Engineer: How does an antibody grip a helical surface where leucine and alanine lie among glutamates and arginines? It has to cover nonpolar patches without stranding the charges beside them. The target is a DUF982 domain-containing protein from Mesorhizobium.

Target sequence: MPLRWFNPPVYVKTDRPGFRLGISRIDTAAEELLKWSNRGPKWRLAAEACLTAMDGKMPTNDFRVLFEDAAEEEEMLLPD

Starting antibody Fv: VH: QVQLVQSGAEVKKPGASVKVSCKGSGYTFKSHLLHWVRQAPGQRLEWIGEIFPAISFAKYNQKFKGRVTLTVDISASTAYMELSSLRSEDTAVYYCARDKGFATIVIWGQGTLVTVSS VL: DVVMTQSPLSLPVTPGEPASISCRSSQSLSFNEGENALNWYLQKPGQSPQLLIYGGSNRASGVPDRFSGSGSGTDFTLKISRVEAEDVGVYYCMQDLKIPDTFGQGTKVEIK

Backbone model:
Amino acid sequence: MPLRWFNPPVYVKTDRPGFRLGISRIDTAAEELLKWSNRGPKWRLAAEACLTAMDGKMPTNDFRVLFEDAAEEEEMLLPD
Amino acid sequence: QVQLVQSGAEVKKPGASVKVSCKGSGYTFKSHLLHWVRQAPGQRLEWIGEIFPAISFAKYNQKFKGRVTLTVDISASTAYMELSSLRSEDTAVYYCARDKGFATIVIWGQGTLVTVSS
Amino acid sequence: DVVMTQSPLSLPVTPGEPASISCRSSQSLSFNEGENALNWYLQKPGQSPQLLIYGGSNRASGVPDRFSGSGSGTDFTLKISRVEAEDVGVYYCMQDLKIPDTFGQGTKVEIK
């Protein structure tokens, strides 16, 4: 299957001090969503969009906006 | 029609492991979270964890960390739950359950009784 | 973990009468205007659970309209407007806002 990419990356916190994780792929974003504990409204929108984007039925940058919102909701979002 | 069909009942001794299978049909297996939930006799339902088959990524209830492993075989549309180091308090009915997508458990398997006794 | 507390734990009913089951969470399940991460399941005798209500108040497909869910935040109610014999079983509330998902103790509804 072709990989689905977006730019610029969404940067999120890690468990290692001084490091950030740049997320640019739909499948990597899905893994991050599933690691998070809060399943609030932005998480739910990003999770559903993740399926649509993996199928190529959503522009990857539209998914990026939803994923960034979910990261902010989880308090994981970092500035680029 | 959407169905989840689980493997049959198991009797195990303490310290052993058990692997329960869950075969999904009537839907796109890789596109839905699959949950595992258990119910010990006279106790409430207890969430064990979930797996997203499309990326083979599992999230576990910390209560079971280190003893449970969730896996999938997408080509067989089958999920597996393996629970190790069994104790008598692990005696329960184990359910697999399909999410609507990512947020709501909708469809449950028939359950698999696992009995742990000496 | 979010603690879910149901009452009553046992609810004997006469067919045709209403029934009401309460569920309270240790923290708010409200995540958006009018949206709550609260589901209701029925486990009939000898069967696996089945979804009745999701999102606090939305009936699942095929669920009769005598079942309704209400409430928000930390307090939720499942109502059965006219109990039928097929409605016997154990009712569970469940939250899916925060991992791990957690269930209430169950409310056993039975015909007296």

Analyst: Every structure here is modelled, and every verdict on binding is a prediction rather than a measurement. Numbering runs sequentially along each chain, not by an antibody scheme. The starting design is our reference until a candidate surpasses it.

Engineer: Take asparagine in place of heavy Ser31, leucine in place of heavy Ile55, glutamate in place of light Phe31 and phenylalanine in place of light Ile99.

Analyst: Computed binding is about level. In CDR-H2, leucine keeps the target's Ala30 and Glu31 but loses Asp27. The light-chain mutations give up packing on target Arg39, Gly40 and Arg44, while new polar contacts, including a salt bridge from light Asp101 to Arg39, may compensate.

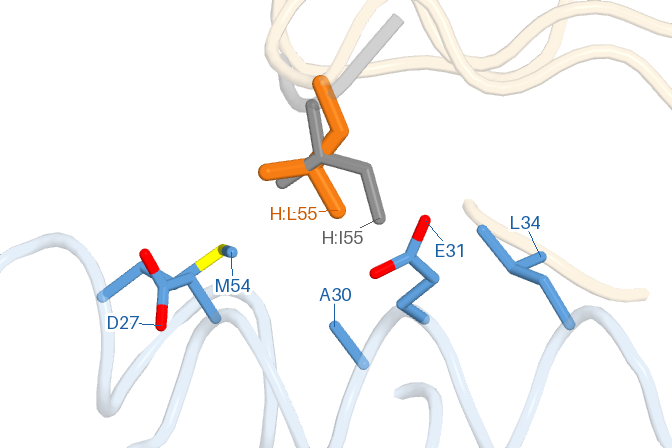
Leucine in place of heavy Ile55 near target Asp27, Ala30 and Glu31, with the old side chain gray, the new one orange and target residues blue. Each close-up shows one of several predicted models, with close polar atoms joined by dashes; the text goes by what most predictions agree on, which may be fewer bonds.

Engineer: What about leucine in place of light Asp96 and phenylalanine in place of light Ile99, both in CDR-L3?

Analyst: The pair is predicted to be tolerated, without gain. Leucine forfeits the salt bridge to target Arg44 but keeps the backbone hydrogen bond. Light Asp101 again pairs with target Arg39, perhaps offsetting the loss.

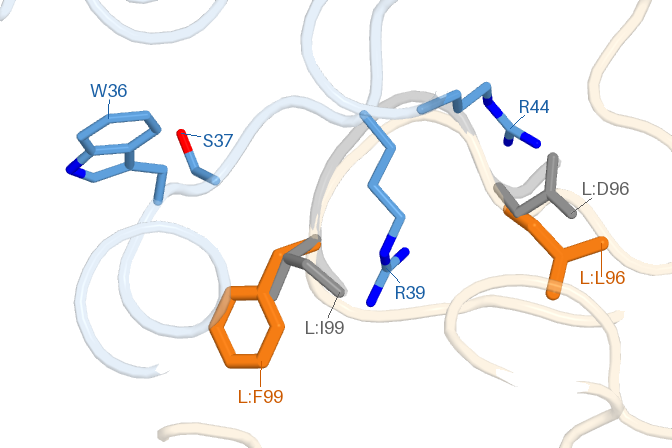
Leucine and phenylalanine at light 96 and 99, near target Ser37, Arg39 and Arg44.

Engineer: And that same leucine at light 96, with tyrosine in place of heavy Ala103 in CDR-H3?

Analyst: Predicted affinity is far lower, and no reliable binding arrangement emerges. Alanine rests against target Arg44 in the reference. Since the leucine is tolerated in the previous candidate, crowding by tyrosine is the likelier cause.

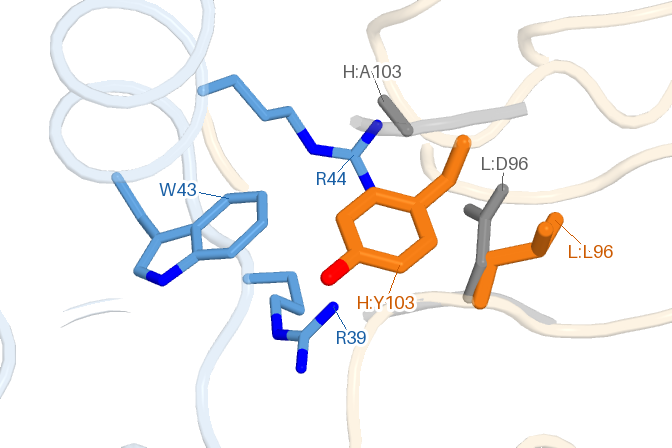
Tyrosine at heavy 103 and leucine at light 96, laid onto the reference pose near target Trp43 and Arg44.

Engineer: Suppose the heavy chain takes histidine in place of Leu33, tyrosine in place of Phe52, threonine in place of Phe57 and isoleucine in place of Ala103.

Analyst: That is predicted to be severely damaging, leaving the pose uncertain. The original residues at 33, 52 and 57 all touch target Leu34, so making them more polar plausibly spoils a hydrophobic cluster, though no single mutation can be blamed.

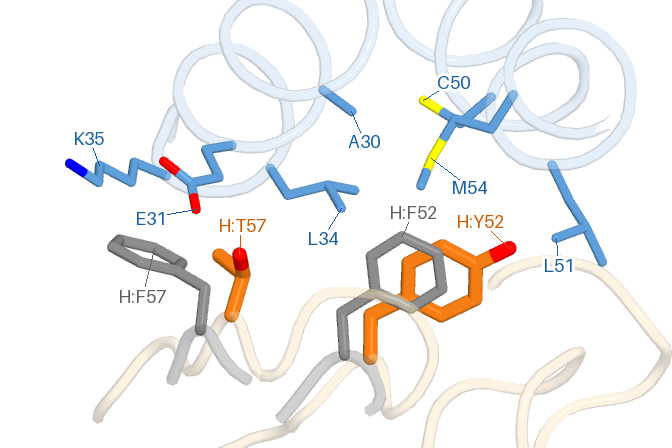
Tyrosine and threonine at heavy 52 and 57, near target Glu31, Leu34 and Leu51.

Engineer: How about asparagine in place of both heavy Ser31 and Ile55, histidine in place of light Lys98 and leucine in place of light Ile99?

Analyst: Computed binding goes down sharply, with no trustworthy structure to explain it. In the reference, heavy Ile55 covers target Ala30 and light Ile99 lies against target Ser37 and Arg39. Either patch could be disturbed.

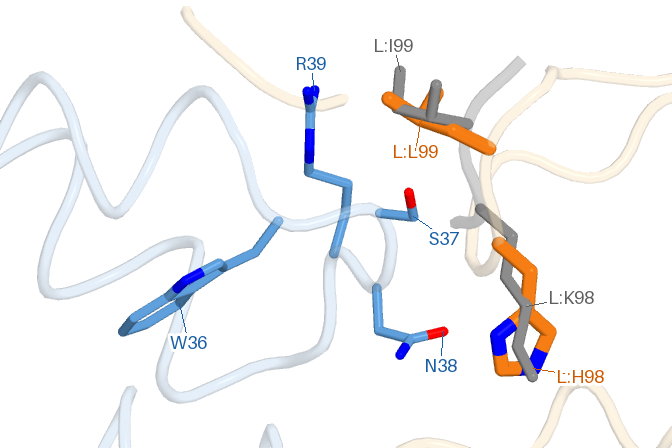
Histidine and leucine at light 98 and 99, near target Ser37, Asn38 and Arg39.

Engineer: Within CDR-H3, what comes of histidine in place of heavy Phe102 and leucine in place of heavy Ala103?

Analyst: They are predicted to diminish binding. Phenylalanine nestles among target Leu34, Trp43, Ala47 and Leu51, whereas histidine only grazes Glu48. The smaller, polar ring probably suits that hydrophobic patch poorly, and leucine's added contact with Glu48 does not rescue the candidate.

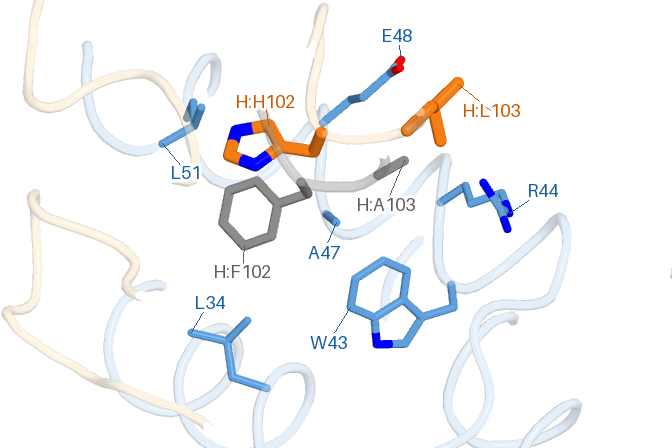
Histidine and leucine at heavy 102 and 103, near target Trp43, Arg44 and Glu48.

Engineer: Consider arginine in place of heavy Ile55 and aspartate in place of heavy Phe57, in CDR-H2.

Analyst: Predicted affinity falls steeply, and the antibody cannot be placed with confidence. The original pair lies along the target helix from Asp27 to Lys35. Despite its charges, that stretch seems to favor nonpolar cover, and aspartate might also repel target Glu31.

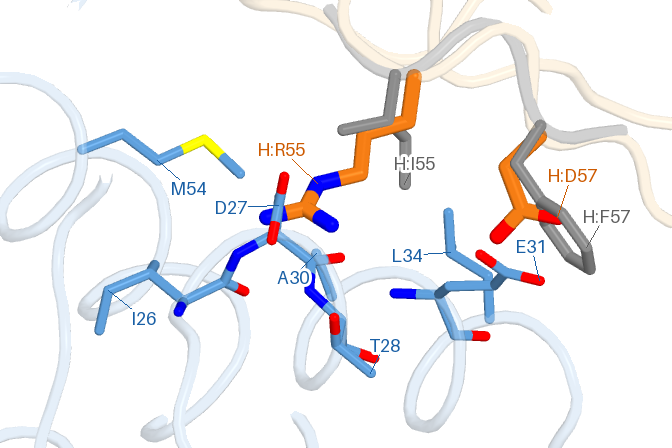
Arginine and aspartate at heavy 55 and 57, laid onto the reference pose near target Asp27, Glu31 and Leu34.

Engineer: What of leucine in place of heavy Ile55, tryptophan in place of heavy Phe102, and methionine in place of both heavy Phe57 and light Lys98?

Analyst: Computed binding goes down. Tryptophan keeps phenylalanine's partners and adds target Ala30, Leu33 and Cys50, and both methionines make contact, but leucine retains only Ala30. Touching more residues need not mean fitting better, and the contacts single out no culprit.

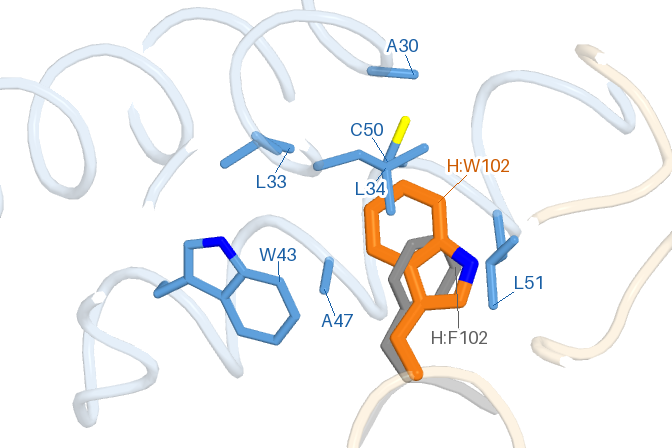
Tryptophan in place of heavy Phe102, among target Leu34, Trp43, Cys50 and Leu51.

Engineer: Now the heavy chain has lysine in place of Ser31, valine in place of Ile55 and methionine in place of Phe102, with glutamate in place of light Lys98.

Analyst: This is predicted to be very damaging, and the modelled complex is unreliable. Shortening heavy 55 and removing the ring at 102 may weaken two packing sites at once, but the charge changes could also matter.

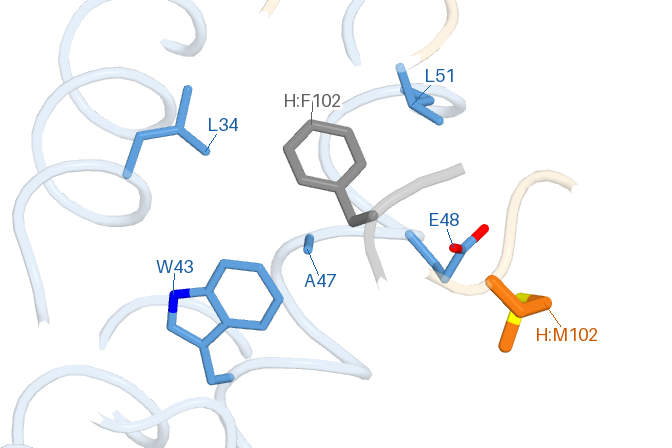
Methionine in place of heavy Phe102, laid onto the reference pose near target Trp43, Ala47 and Leu51.

Engineer: What about serine in place of heavy Gly101 in CDR-H3, and threonine in place of light Asn32 in CDR-L1?

Analyst: Together they are predicted to boost binding greatly, and this candidate becomes the reference. Serine brushes target Glu48, where glycine has no steady partner, and threonine sits against target Pro41 as asparagine does. Those contacts hardly explain so large a gain. Both new residues restrict the backbone more, so steadier loops are one possibility.

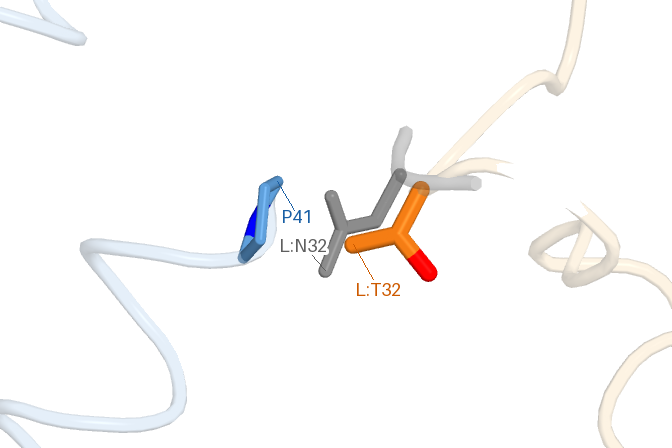
Threonine in place of light Asn32, beside target Pro41.

Engineer: From there, the heavy chain takes asparagine in place of Ser31, alanine in place of Asp99 and proline in place of Thr104, with leucine in place of light Phe31.

Analyst: Predicted affinity is higher, so all four mutations join the reference. In CDR-H1, asparagine settles against target Leu51, which serine only skims. Light Leu31 keeps target Gly40 and Arg44 but releases Pro41, and heavy Ala103 eases away from Arg44. Heavy 99 and 104 make no steady contact, and credit belongs to the set.

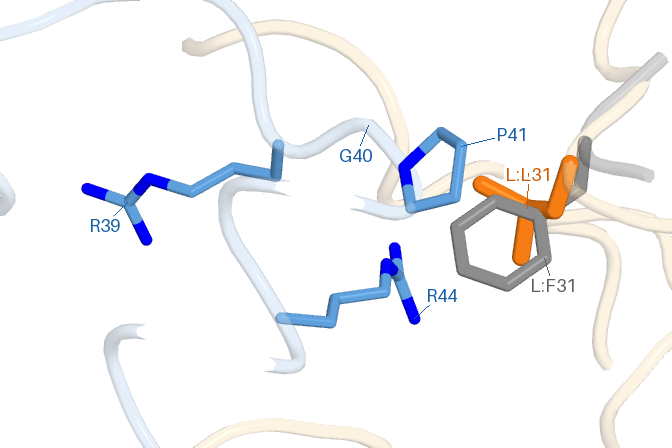
Leucine in place of light Phe31, near target Gly40, Pro41 and Arg44.

Engineer: And threonine in place of heavy Lys30, aspartate in place of heavy Ala99, and valine in place of both heavy Ser56 and light Ser30?

Analyst: Computed binding is essentially unchanged, so the reference stays. Heavy 30 trades a faint touch on target Asp55 for one on Leu51, and the other three stay off the target. Heavy Asn31 loses its packing on Leu51, suggesting that neither this contact nor heavy Ala99 is essential.

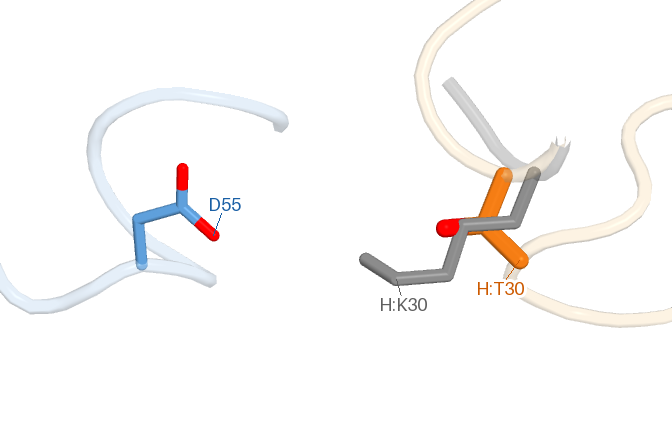
Threonine in place of heavy Lys30, with target Asp55.

Engineer: Suppose we have tryptophan in place of heavy Phe52, tyrosine in place of both heavy Ile55 and Phe102, and histidine in place of light Leu97.

Analyst: Predicted affinity is much lower. The larger rings find new partners, including a hydrogen bond from heavy Tyr55 to the target's Cys50 backbone, but heavy 31, 52 and 102 all lose their packing on target Leu51. Histidine preserves the backbone bond to target Arg39, so displacement of the hydrophobic cluster seems the likelier explanation.

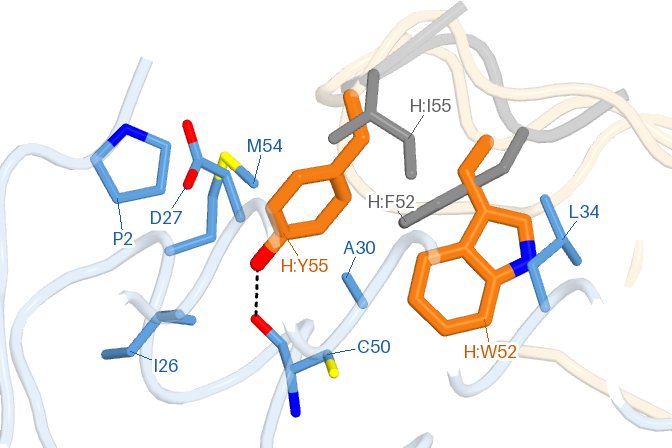
Tryptophan and tyrosine at heavy 52 and 55, near target Ala30, Leu34 and Cys50.

Engineer: What happens with glycine in place of heavy Ser101 and tyrosine in place of light Leu31?

Analyst: The combination is predicted to diminish binding. In the current reference, serine hydrogen-bonds to target Glu48, and glycine has no hydroxyl to offer. Heavy Phe102 also shifts from Glu48 toward target Leu34, while tyrosine adds target Pro41. The lost bond is a plausible cause, but the ring may contribute.

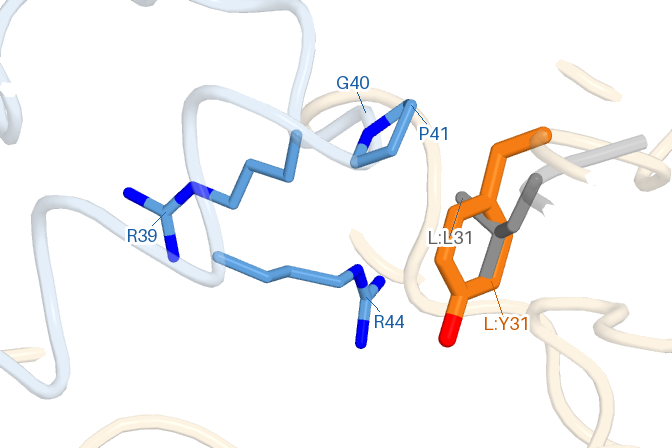
Tyrosine in place of light Leu31, near target Gly40, Pro41 and Arg44.

Engineer: Take alanine in place of heavy Asn31, histidine in place of heavy Ile55, alanine in place of light Leu97 and aspartate in place of light Lys98.

Analyst: Computed binding drops a long way, with no dependable pose. Histidine may cover target Ala30 less well than isoleucine, and the CDR-L3 mutations could unsettle the backbone bond to target Arg39. Both ideas are conjecture.

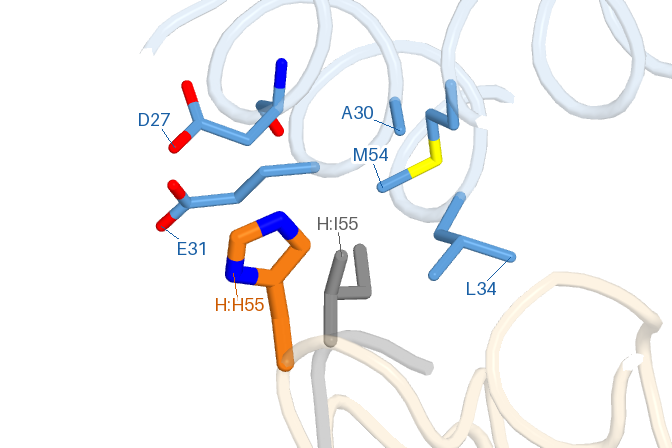
Histidine in place of heavy Ile55, near target Asp27, Ala30 and Glu31.

Engineer: How about leucine in place of both heavy Ala54 and light Ser30, arginine in place of heavy Ser56 and serine in place of light Asn58?

Analyst: These are predicted to be tolerated, and the reference stands. None of the original residues has a steady target contact. Only heavy Leu54 gains any, reaching target Met1 and Met54, so extra packing at this rim appears to add little.

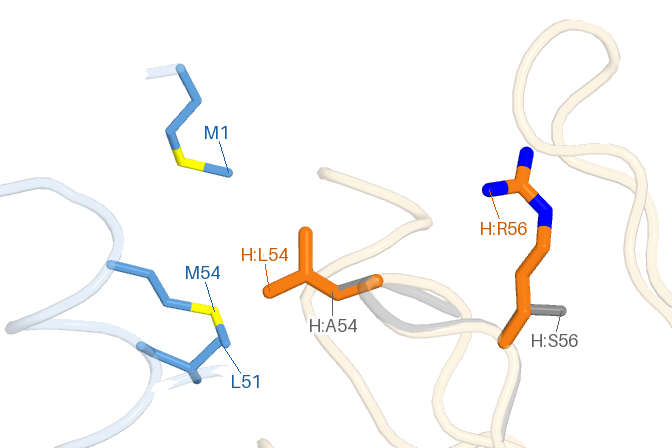
Leucine and arginine at heavy 54 and 56, with target Met1, Leu51 and Met54.

Engineer: In CDR-H3, what of threonine in place of heavy Ala103 and alanine in place of heavy Pro104?

Analyst: Predicted affinity is about the same, and neither is kept. Threonine turns a glancing touch on target Arg44 into packing and a hydrogen bond. Elsewhere, heavy Leu33 gains target Leu34 while light Ile99 loses target Arg39, so the effects may cancel.

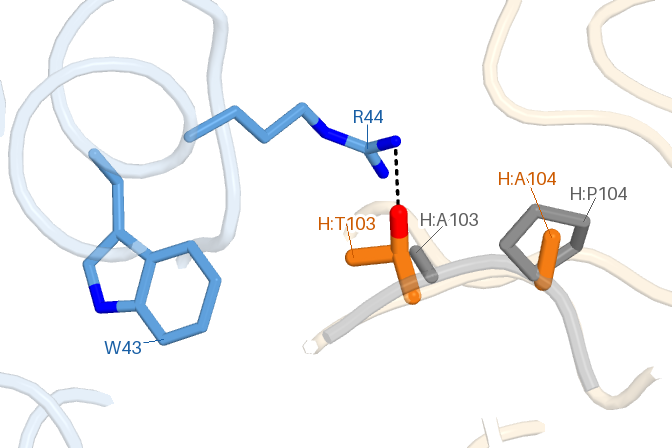
Threonine and alanine at heavy 103 and 104, with target Trp43 and Arg44.

Engineer: And serine in place of heavy Asn31 with phenylalanine in place of light Leu31?

Analyst: Computed binding goes down. Serine loosens the contact with target Leu51, although phenylalanine regains target Pro41. This reversal suggests that the asparagine and leucine are useful as a pair, without separating their shares.

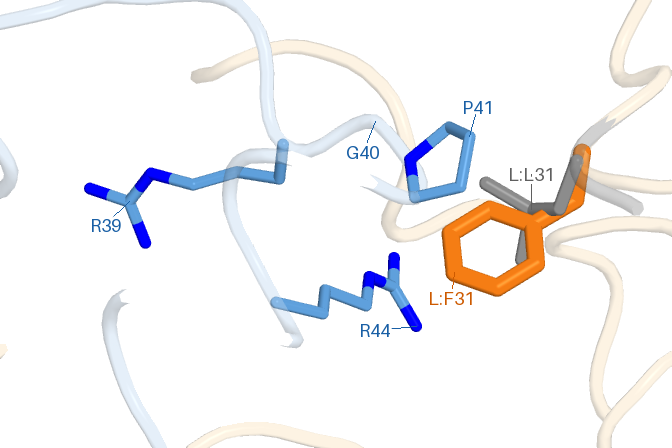
Phenylalanine in place of light Leu31, near target Gly40, Pro41 and Arg44.

Engineer: Which design comes out best overall?

Analyst: The current reference, with heavy Asn31, Ala99, Ser101 and Pro104 and light Leu31 and Thr32. Its predicted binding is far stronger than the starting design's, and its interface is confidently modelled.

Final sequence: VH: QVQLVQSGAEVKKPGASVKVSCKGSGYTFKNHLLHWVRQAPGQRLEWIGEIFPAISFAKYNQKFKGRVTLTVDISASTAYMELSSLRSEDTAVYYCARAKSFAPIVIWGQGTLVTVSS VL: DVVMTQSPLSLPVTPGEPASISCRSSQSLSLTEGENALNWYLQKPGQSPQLLIYGGSNRASGVPDRFSGSGSGTDFTLKISRVEAEDVGVYYCMQDLKIPDTFGQGTKVEIK

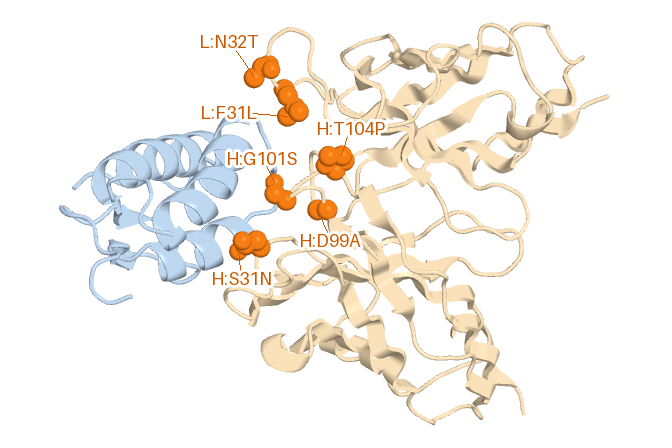
The final complex, with the target pale blue, the binder pale orange and side chains that differ from the start as orange spheres.

Engineer: So what does this target want from a binder?

Analyst: The predictions favor a closely fitted nonpolar core: phenylalanines at heavy 52, 57 and 102 and isoleucine at heavy 55, covering target Ala30, Leu34, Trp43, Ala47 and Leu51. Around it, heavy Glu50 and light Asp96 pair with target Arg39 and Arg44, though the latter bridge appears replaceable. Heavy Lys59 bonds to the target's Lys35 backbone, and light 97 and 99 hold the target loop backbone to backbone.

The predicted gains come from modest side chains at the edges: serine at heavy 101 together with threonine at light 32, and asparagine at heavy 31 together with leucine at light 31. The predictions disfavor combinations that bring charge, polarity or larger rings into the core, or bulk to heavy 103. Because every candidate carries several mutations, each preference at a single position remains an inference.